Substitutions at a nanobody interface with an Acinetobacter DUF7738 protein

The nanobody covers a surface of strands and adjoining loops on a DUF7738 domain-containing protein from Acinetobacter, where aromatic and aliphatic side chains lie among charged ones. All structures and binding effects described here are computed, and none is measured.

The target sequence is MKKFIITALLAASTSSAFAIDHMLINGKKVTMEDSRSTLTQKLGKPSSTGKGYNEWKFGSTQVYAAYNQYGLQKLSAMTTGNTSSLVAVVNDKRIQLRKDTFNNVTSKLKRGCTDIQELRYADQYTFSTRIGAEGEYNAVFEAEGKTDPIYSITFTYEDAEYNQGCNY

The starting nanobody is DVQLVESGGGLVQAGGSLGLSCAASGTSHFFPEMGWYRQAPGKQREMVATSLRSGSLKYADSAKGRFTISRDNAKNTVYLQMNSLKPEDTAVYYCNYIDGLGLRKPEEYWGQGTQVTVSS

Predicted structure:
Amino acid sequence: MKKFIITALLAASTSSAFAIDHMLINGKKVTMEDSRSTLTQKLGKPSSTGKGYNEWKFGSTQVYAAYNQYGLQKLSAMTTGNTSSLVAVVNDKRIQLRKDTFNNVTSKLKRGCTDIQELRYADQYTFSTRIGAEGEYNAVFEAEGKTDPIYSITFTYEDAEYNQGCNY
Amino acid sequence: DVQLVESGGGLVQAGGSLGLSCAASGTSHFFPEMGWYRQAPGKQREMVATSLRSGSLKYADSAKGRFTISRDNAKNTVYLQMNSLKPEDTAVYYCNYIDGLGLRKPEEYWGQGTQVTVSS
Repeated sequence: MKKFIITALLAASTSSAFAIDHMLINGKKVTMEDSRSTLTQKLGKPSSTGKGYNEWKFGSTQVYAAYNQYGLQKLSAMTTGNTSSLVAVVNDKRIQLRKDTFNNVTSKLKRGCTDIQELRYADQYTFSTRIGAEGEYNAVFEAEGKTDPIYSITFTYEDAEYNQGCNY
Repeated sequence: DVQLVESGGGLVQAGGSLGLSCAASGTSHFFPEMGWYRQAPGKQREMVATSLRSGSLKYADSAKGRFTISRDNAKNTVYLQMNSLKPEDTAVYYCNYIDGLGLRKPEEYWGQGTQVTVSS
């Protein structure tokens, strides 16, 4: 899959990607610039480890990191609980897992893609927006409906395959 | 590709209990939807219970109060505890796995099935 790179050279006009987009997990700031070793330093020993991934369990909230030969490719947090302290800071907006609704997310972040994936027994609403100094990552937020609290926040290099009508 | 292995099926008398498990491998461990379906001879495959990515649980009316779905995300395994079994629960039970992060179309996988037979 080809990575879409914004050729507008947005990175040339920015002073730091590290000040903008991150997750706060148990009081630790984690970003897509982290590595297997720095994530382990920040989050502690993984609850599960395999080829190319680590998982941490913090109560009902689970954090998944996927790696390849180039480093961290995906950092995903989701919860099966009704609450979570996990926060993403995207474009200086705080988004809290299980507290912000899908509509809160789209309202706070504004620019991005909304998609509805009809699953057999529940819809999956997603909102994705570009993050990083050059727009090289996506932040993806998931909920069961527009007025429901989000249950998942993911930072990833992966681009959307569908929903070409995004408002960027 | 994702591989699903069901286990725990067998023969049990009416009123008895049986536990099924389904382990997924070959996956990237990103919190799939997993569930159980069943198919009796001459009938359509039907949902029994499913565990959504959100943690929400869904049950068929025929399963409510008798069956309990649970999962262990670290092992990428889903379980179905079946109590108060009836002859009409006799079927092949299939594990279902739906994969996706909302950036791609979900990919759906099925296990080979495990036979559950409830005798009177």

Both chains are numbered sequentially, without an antibody numbering scheme. Initially, CDR1 lies against target Y53, Q62, Y64 and M78, and CDR2 meets target E142, E144 and Y151. CDR3 reaches from target L119 to E158 and E161, while the framework rests on target R120 and Y121. Every substitution is in the binder, and each mutant is built on and compared with the baseline, the best design so far.

Mutant 1, I98V/G100K/R104S, ranks better and becomes the baseline. In CDR3, K100 packs on target Q117, where glycine made no steady contact. S104 replaces the arginine's salt bridge to target E158 with hydrogen bonds to both E158 and K74, while V98 remains peripheral. A small hydroxyl may suit these opposite charges, although no substitution is isolated.

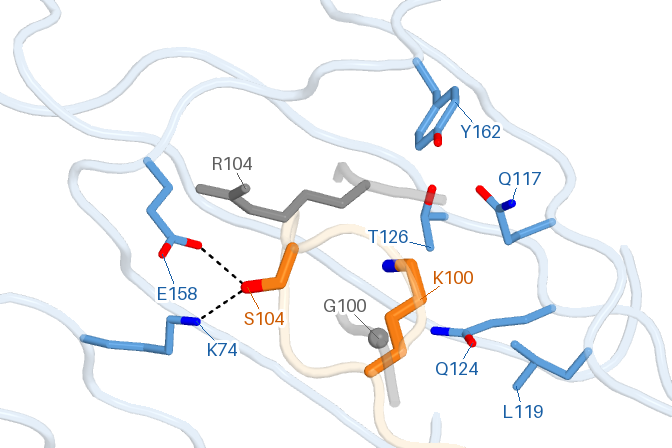
R104S and G100K near target K74, Q117 and E158, with old side chains gray, new ones orange and target residues blue. Throughout, dashed lines are the polar contacts of just the one model drawn; the discussion ignores those that don't recur across predictions.

Mutant 2, R53L/G55Q/K58R/V98T, is computed to be unfavorable. In CDR2, L53 still packs on target Y151 but cannot keep the salt bridge to E142, and binder S54 loses its hydrogen bonds. New bonds from Q55 to target N82 and from R58 to the target Y121 backbone apparently fail to compensate. T98 stays marginal.

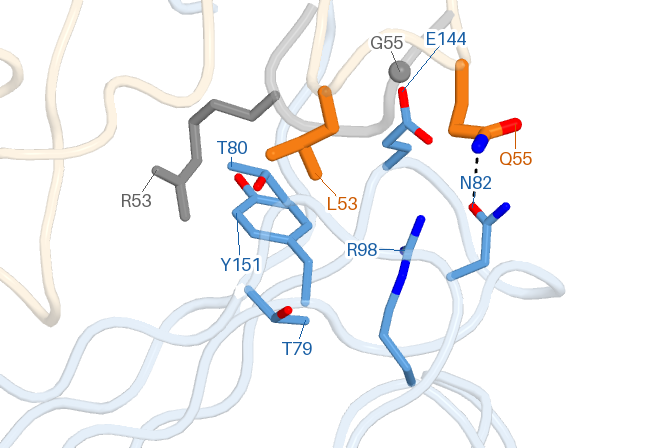
R53L and G55Q near target T80, N82 and Y151, with the old binder laid onto the new pose.

L52S alone, mutant 3, ranks worse. The serine trades packing on target A122 for a hydrogen bond to E144, but binder S56 loses its own bond to that carboxylate. The exchange may therefore sacrifice nonpolar contact for little polar gain.

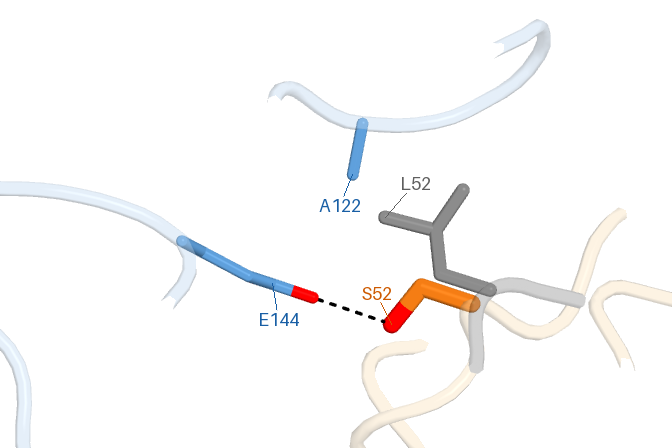
L52S beside target A122 and E144.

Mutant 4, K58L, leaves the ranking essentially unchanged and is not retained. Leucine packs on target Y121, which the lysine only grazed, yet this added contact brings no predicted benefit.

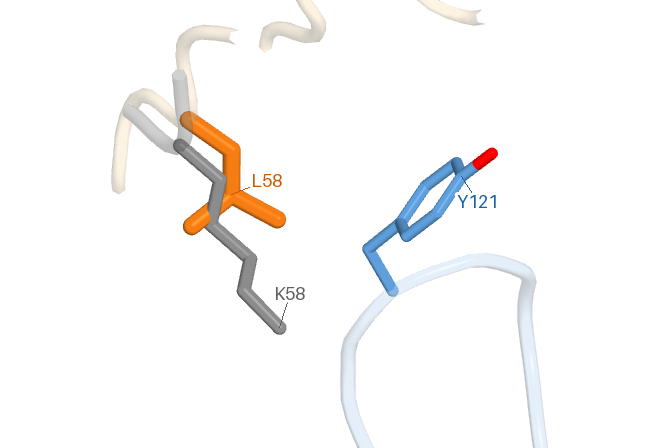
K58L beside target Y121.

The combination S28F/P32V/L52S, mutant 5, ranks worse. In CDR1, F28 loses the serine's packing on target Y53, V32 adds only glancing contacts, and neighboring F31 leaves target Q62 and M78. S52 also gives up packing on target A122, so the cost may be shared between loops.

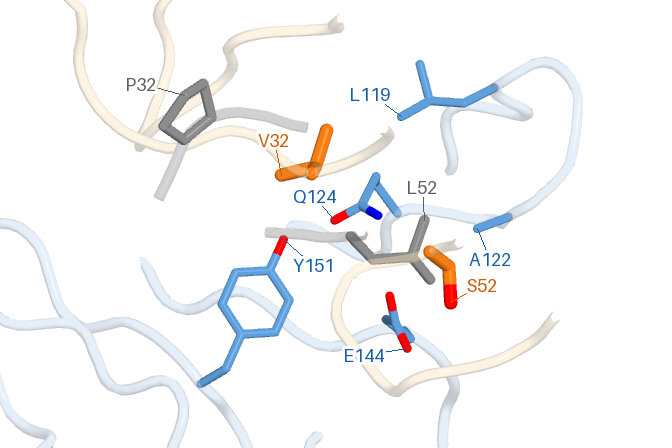
L52S and P32V near target L119, A122, Q124 and E144.

Mutant 6, P32V/L52S/S54I, ranks about level with the baseline, which stands. I54 keeps the packing on target E144 and Y151 but loses the serine's hydrogen bonds to E144 and R98. S52 bonds to target E144 instead, and V32 makes no steady contact. Since L52S alone ranks worse, its companions appear to offset it.

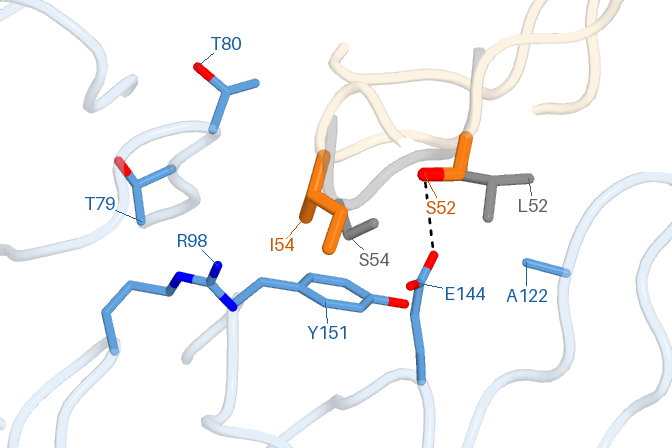
S54I and L52S near target R98, A122, E144 and Y151.

For mutant 7, the single substitution E33V is computed to be favorable, and it is carried forward. The CDR1 glutamate only brushed target residues L119 to A122, and valine merely skims A122, while binder L52 gains packing on target D123. The benefit may come from removing an unpaired charge beside a partly nonpolar patch.

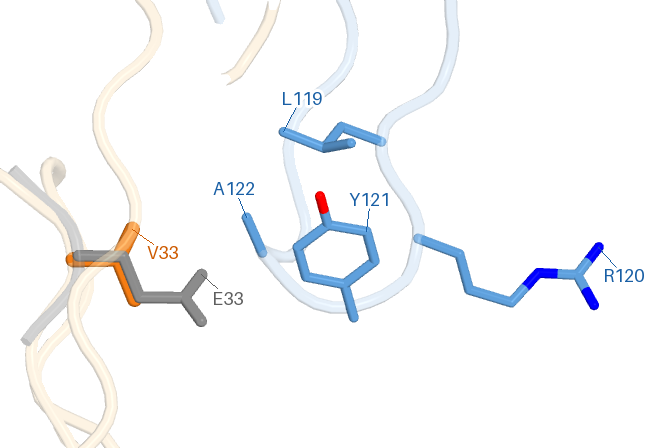
E33V beside target L119, R120, Y121 and A122.

Mutant 8, S28F/L52S/S54I/G102A, ranks better and is the new baseline. S52 again bonds to target E144, I54 packs on E144 and Y151, and F28 has no steady partner. The methyl of A102 packs on target V140 and T154, which glycine scarcely reached, and binder F30 spreads onto target V63, S76 and A77. Closer nonpolar packing is a plausible cause, but credit cannot be divided among the substitutions.

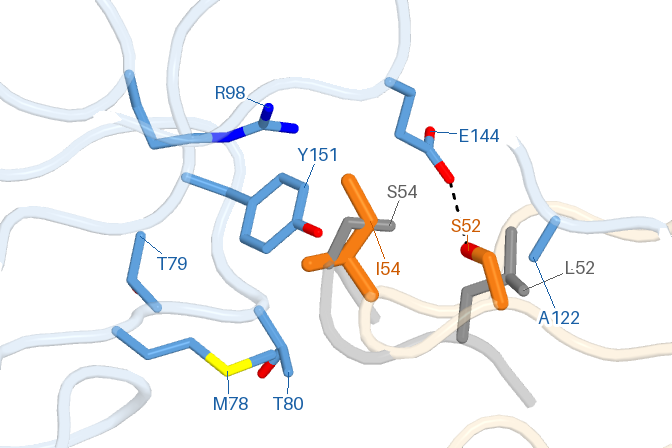
S54I and L52S near target M78, A122, E144 and Y151.

On this baseline P32V, mutant 9, ranks far worse. Neither residue contacts the target steadily, so direct contacts offer no explanation. Binder F30 loses target A77, and binder Y37 and T50 lose target Y121. Proline may help shape CDR1 here, although the level result of mutant 6 shows that context matters.

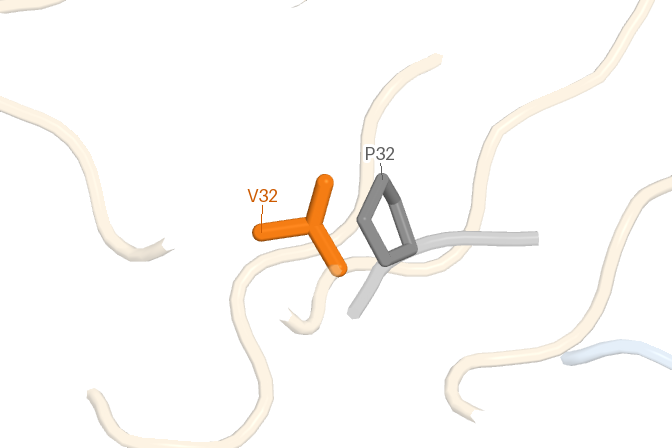
P32V, with no target residue close enough to be drawn.

Mutant 10, S52L/R53K/I54S/K100G, is computed to be strongly unfavorable. L52 and S54 recover earlier contacts with target A122, R98 and E144, and K53 keeps the bridge to E142 but not the arginine's bond to Q124. G100 gives up packing on target Q117 and L119, and binder F30 loses its broader footing. These packing losses may outweigh the restored contacts.

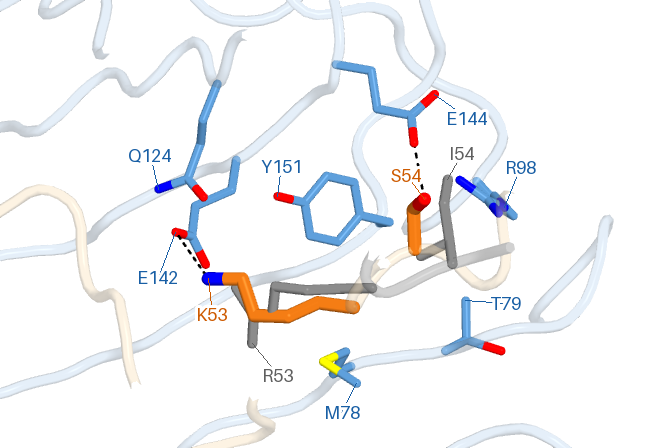
R53K and I54S near target R98, Q124, E142 and Y151.

With L101N, mutant 11, the ranking hardly moves and leucine stays. Packing on target Y64 and K74 gives way to hydrogen bonds with K74 and S76, suggesting that this CDR3 position accepts either chemistry.

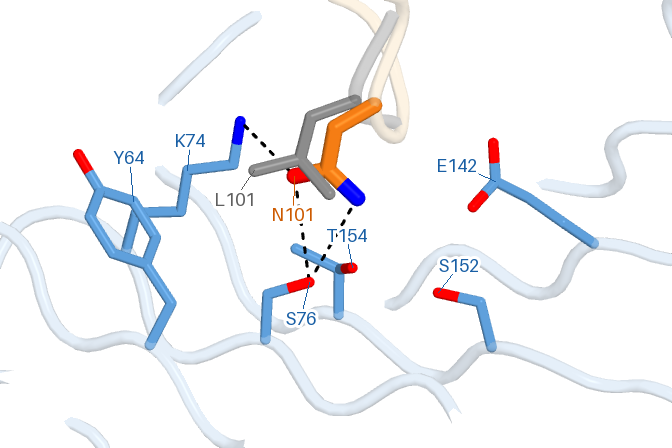
L101N near target Y64, K74 and S76.

Mutant 12, F31V/K58V/P106Q, ranks far worse, and its placement on the target is too uncertain to interpret. In the baseline, F31 packs on target Q62, M78 and T80, K58 holds Y121, and P106 rests on L119. Disturbing these separate supports together may explain the result.

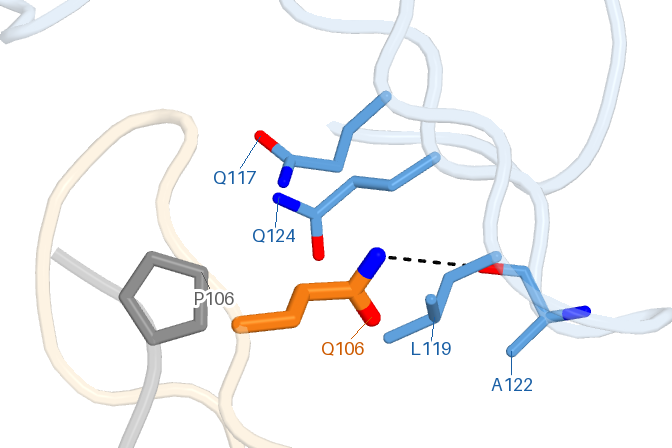
P106Q near target Q117, L119, A122 and Q124.

I54R, mutant 13, is computed to be highly unfavorable. Arginine preserves packing on target E144 and Y151 and adds hydrogen bonds to the backbone of T80 and G81. It also brings a positive charge close to target R98, and repulsion probably outweighs those bonds.

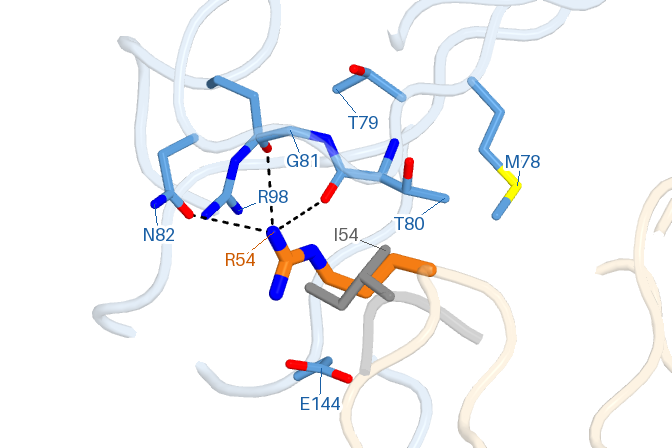
I54R near target T80, G81, R98 and E144.

Mutant 14, I54S/D99S/K100I, falls far below the baseline in rank. S54 bonds to target E144 but no longer packs on it, and position 99 has no steady contact before or after. The shorter, branched I100 loses target Q117 and only grazes L119, which suggests that reach matters.

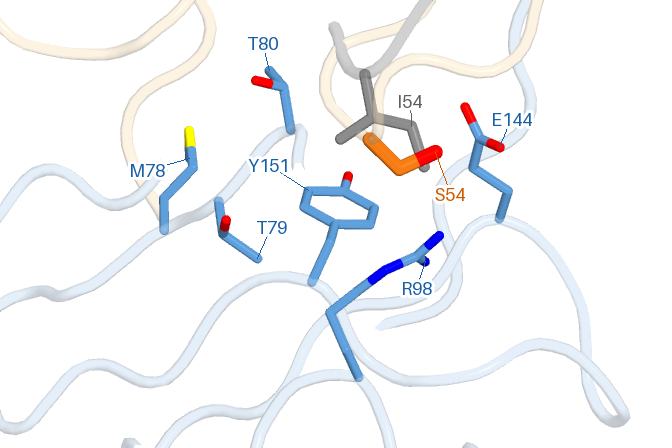
I54S near target R98, E144 and Y151.

A large unfavorable effect is computed for P106D, mutant 15. Aspartate exchanges packing on target L119 for a hydrogen bond to Y121, while binder Y37, M47 and K58 lose interactions with that tyrosine. A charge may fit poorly beside the leucine, and CDR3 may also miss the rigidity of proline.

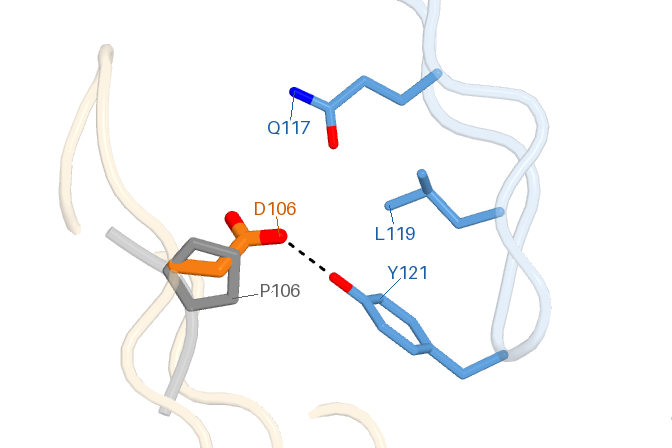
P106D near target Q117, L119 and Y121.

Mutant 16, S52T/I54S/V98I/K100I, ranks much worse. T52 retains the bond to target E144, and S54 again bonds to it at the expense of packing. I98 loses the valine's contact with target L119 and R120, and I100 keeps L119 without Q117. Thinner packing in this region is a possible cause.

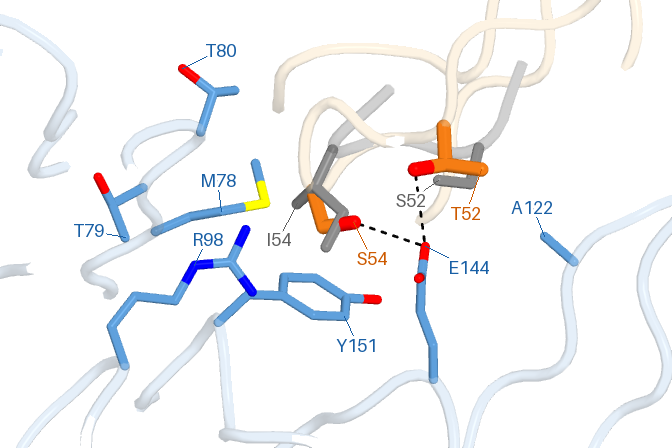
I54S and S52T near target A122, E144 and Y151.

Mutant 17, V33D/I54S/K100F/A102G, ranks far worse, with a shifted pose. D33 returns an acid where valine now packs on target L119 and A122, and G102 loses target V140 and T154. S54 regains bonds to target R98 and E144, and F100 trades Q117 for T126 and E142. The added charge and missing methyl may both contribute.

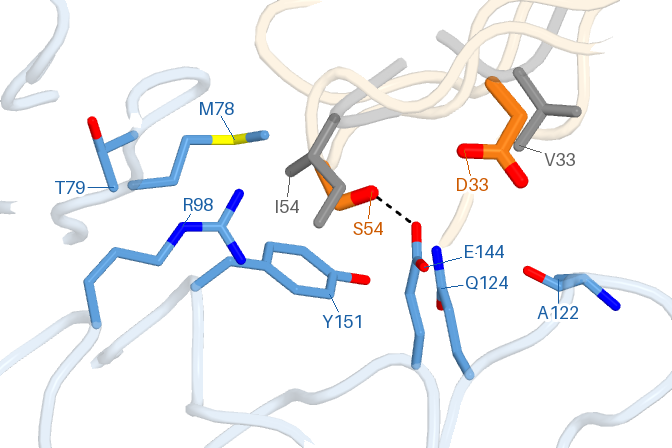
I54S and V33D near target R98, A122, Q124 and E144.

Mutant 18, S56R/N96F/K100L, is computed to be strongly unfavorable. R56 turns a hydrogen bond with target E144 into a salt bridge, F96 barely reaches target Y121, and L100 keeps L119 but loses Q117. The pose shifts and binder M47 and T50 leave target Y121, perhaps to accommodate the bulkier residues.

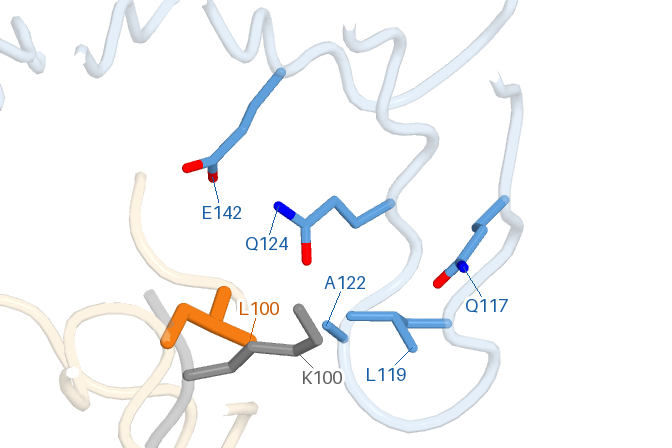
K100L near target Q117, L119 and Q124.

The best design overall is mutant 8, which carries S28F/E33V/L52S/S54I/I98V/G100K/G102A/R104S relative to the start. It ranks far better than the starting nanobody and has a confidently predicted interface.

Its sequence is DVQLVESGGGLVQAGGSLGLSCAASGTFHFFPVMGWYRQAPGKQREMVATSSRIGSLKYADSAKGRFTISRDNAKNTVYLQMNSLKPEDTAVYYCNYVDKLALSKPEEYWGQGTQVTVSS

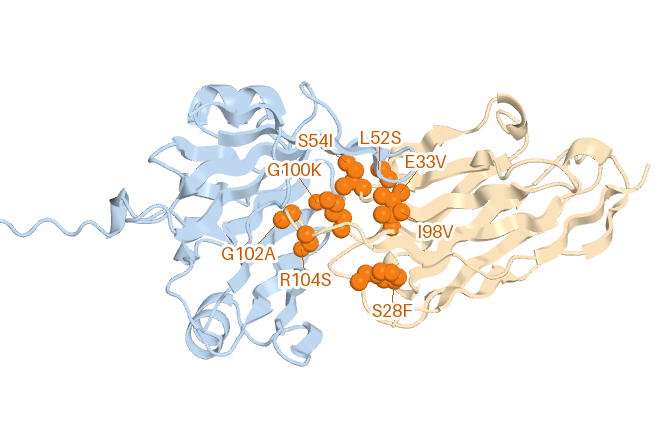
The final complex, with the target pale blue, the binder pale orange and side chains that differ from the start as orange spheres.

The predictions favor a binder that covers the target's nonpolar patches and pairs with the charges between them. Binder F30 and F31 supply aromatic rings around target Q62 and M78, while Y37, M47 and T50 pack on target Y121. Compact nonpolar residues at binder positions 33, 98 and 106 suit target L119, as alanine at 102 suits V140 and T154, with L103 packing alongside. Binder R53 and E108 pair with target E142 and R120, and serines 52, 56 and 104 offer hydroxyls to target E144 or E158.

The predictions also favor isoleucine at binder position 54 and the long lysine at 100. Every mutant that removes this lysine ranks far worse, though always with other substitutions present. They disfavor arginine at 54 near target R98, acids at 33 or 106, and valine in place of binder P32 in the final design. A new hydrogen bond or salt bridge does not by itself improve predicted binding, particularly when existing packing is lost.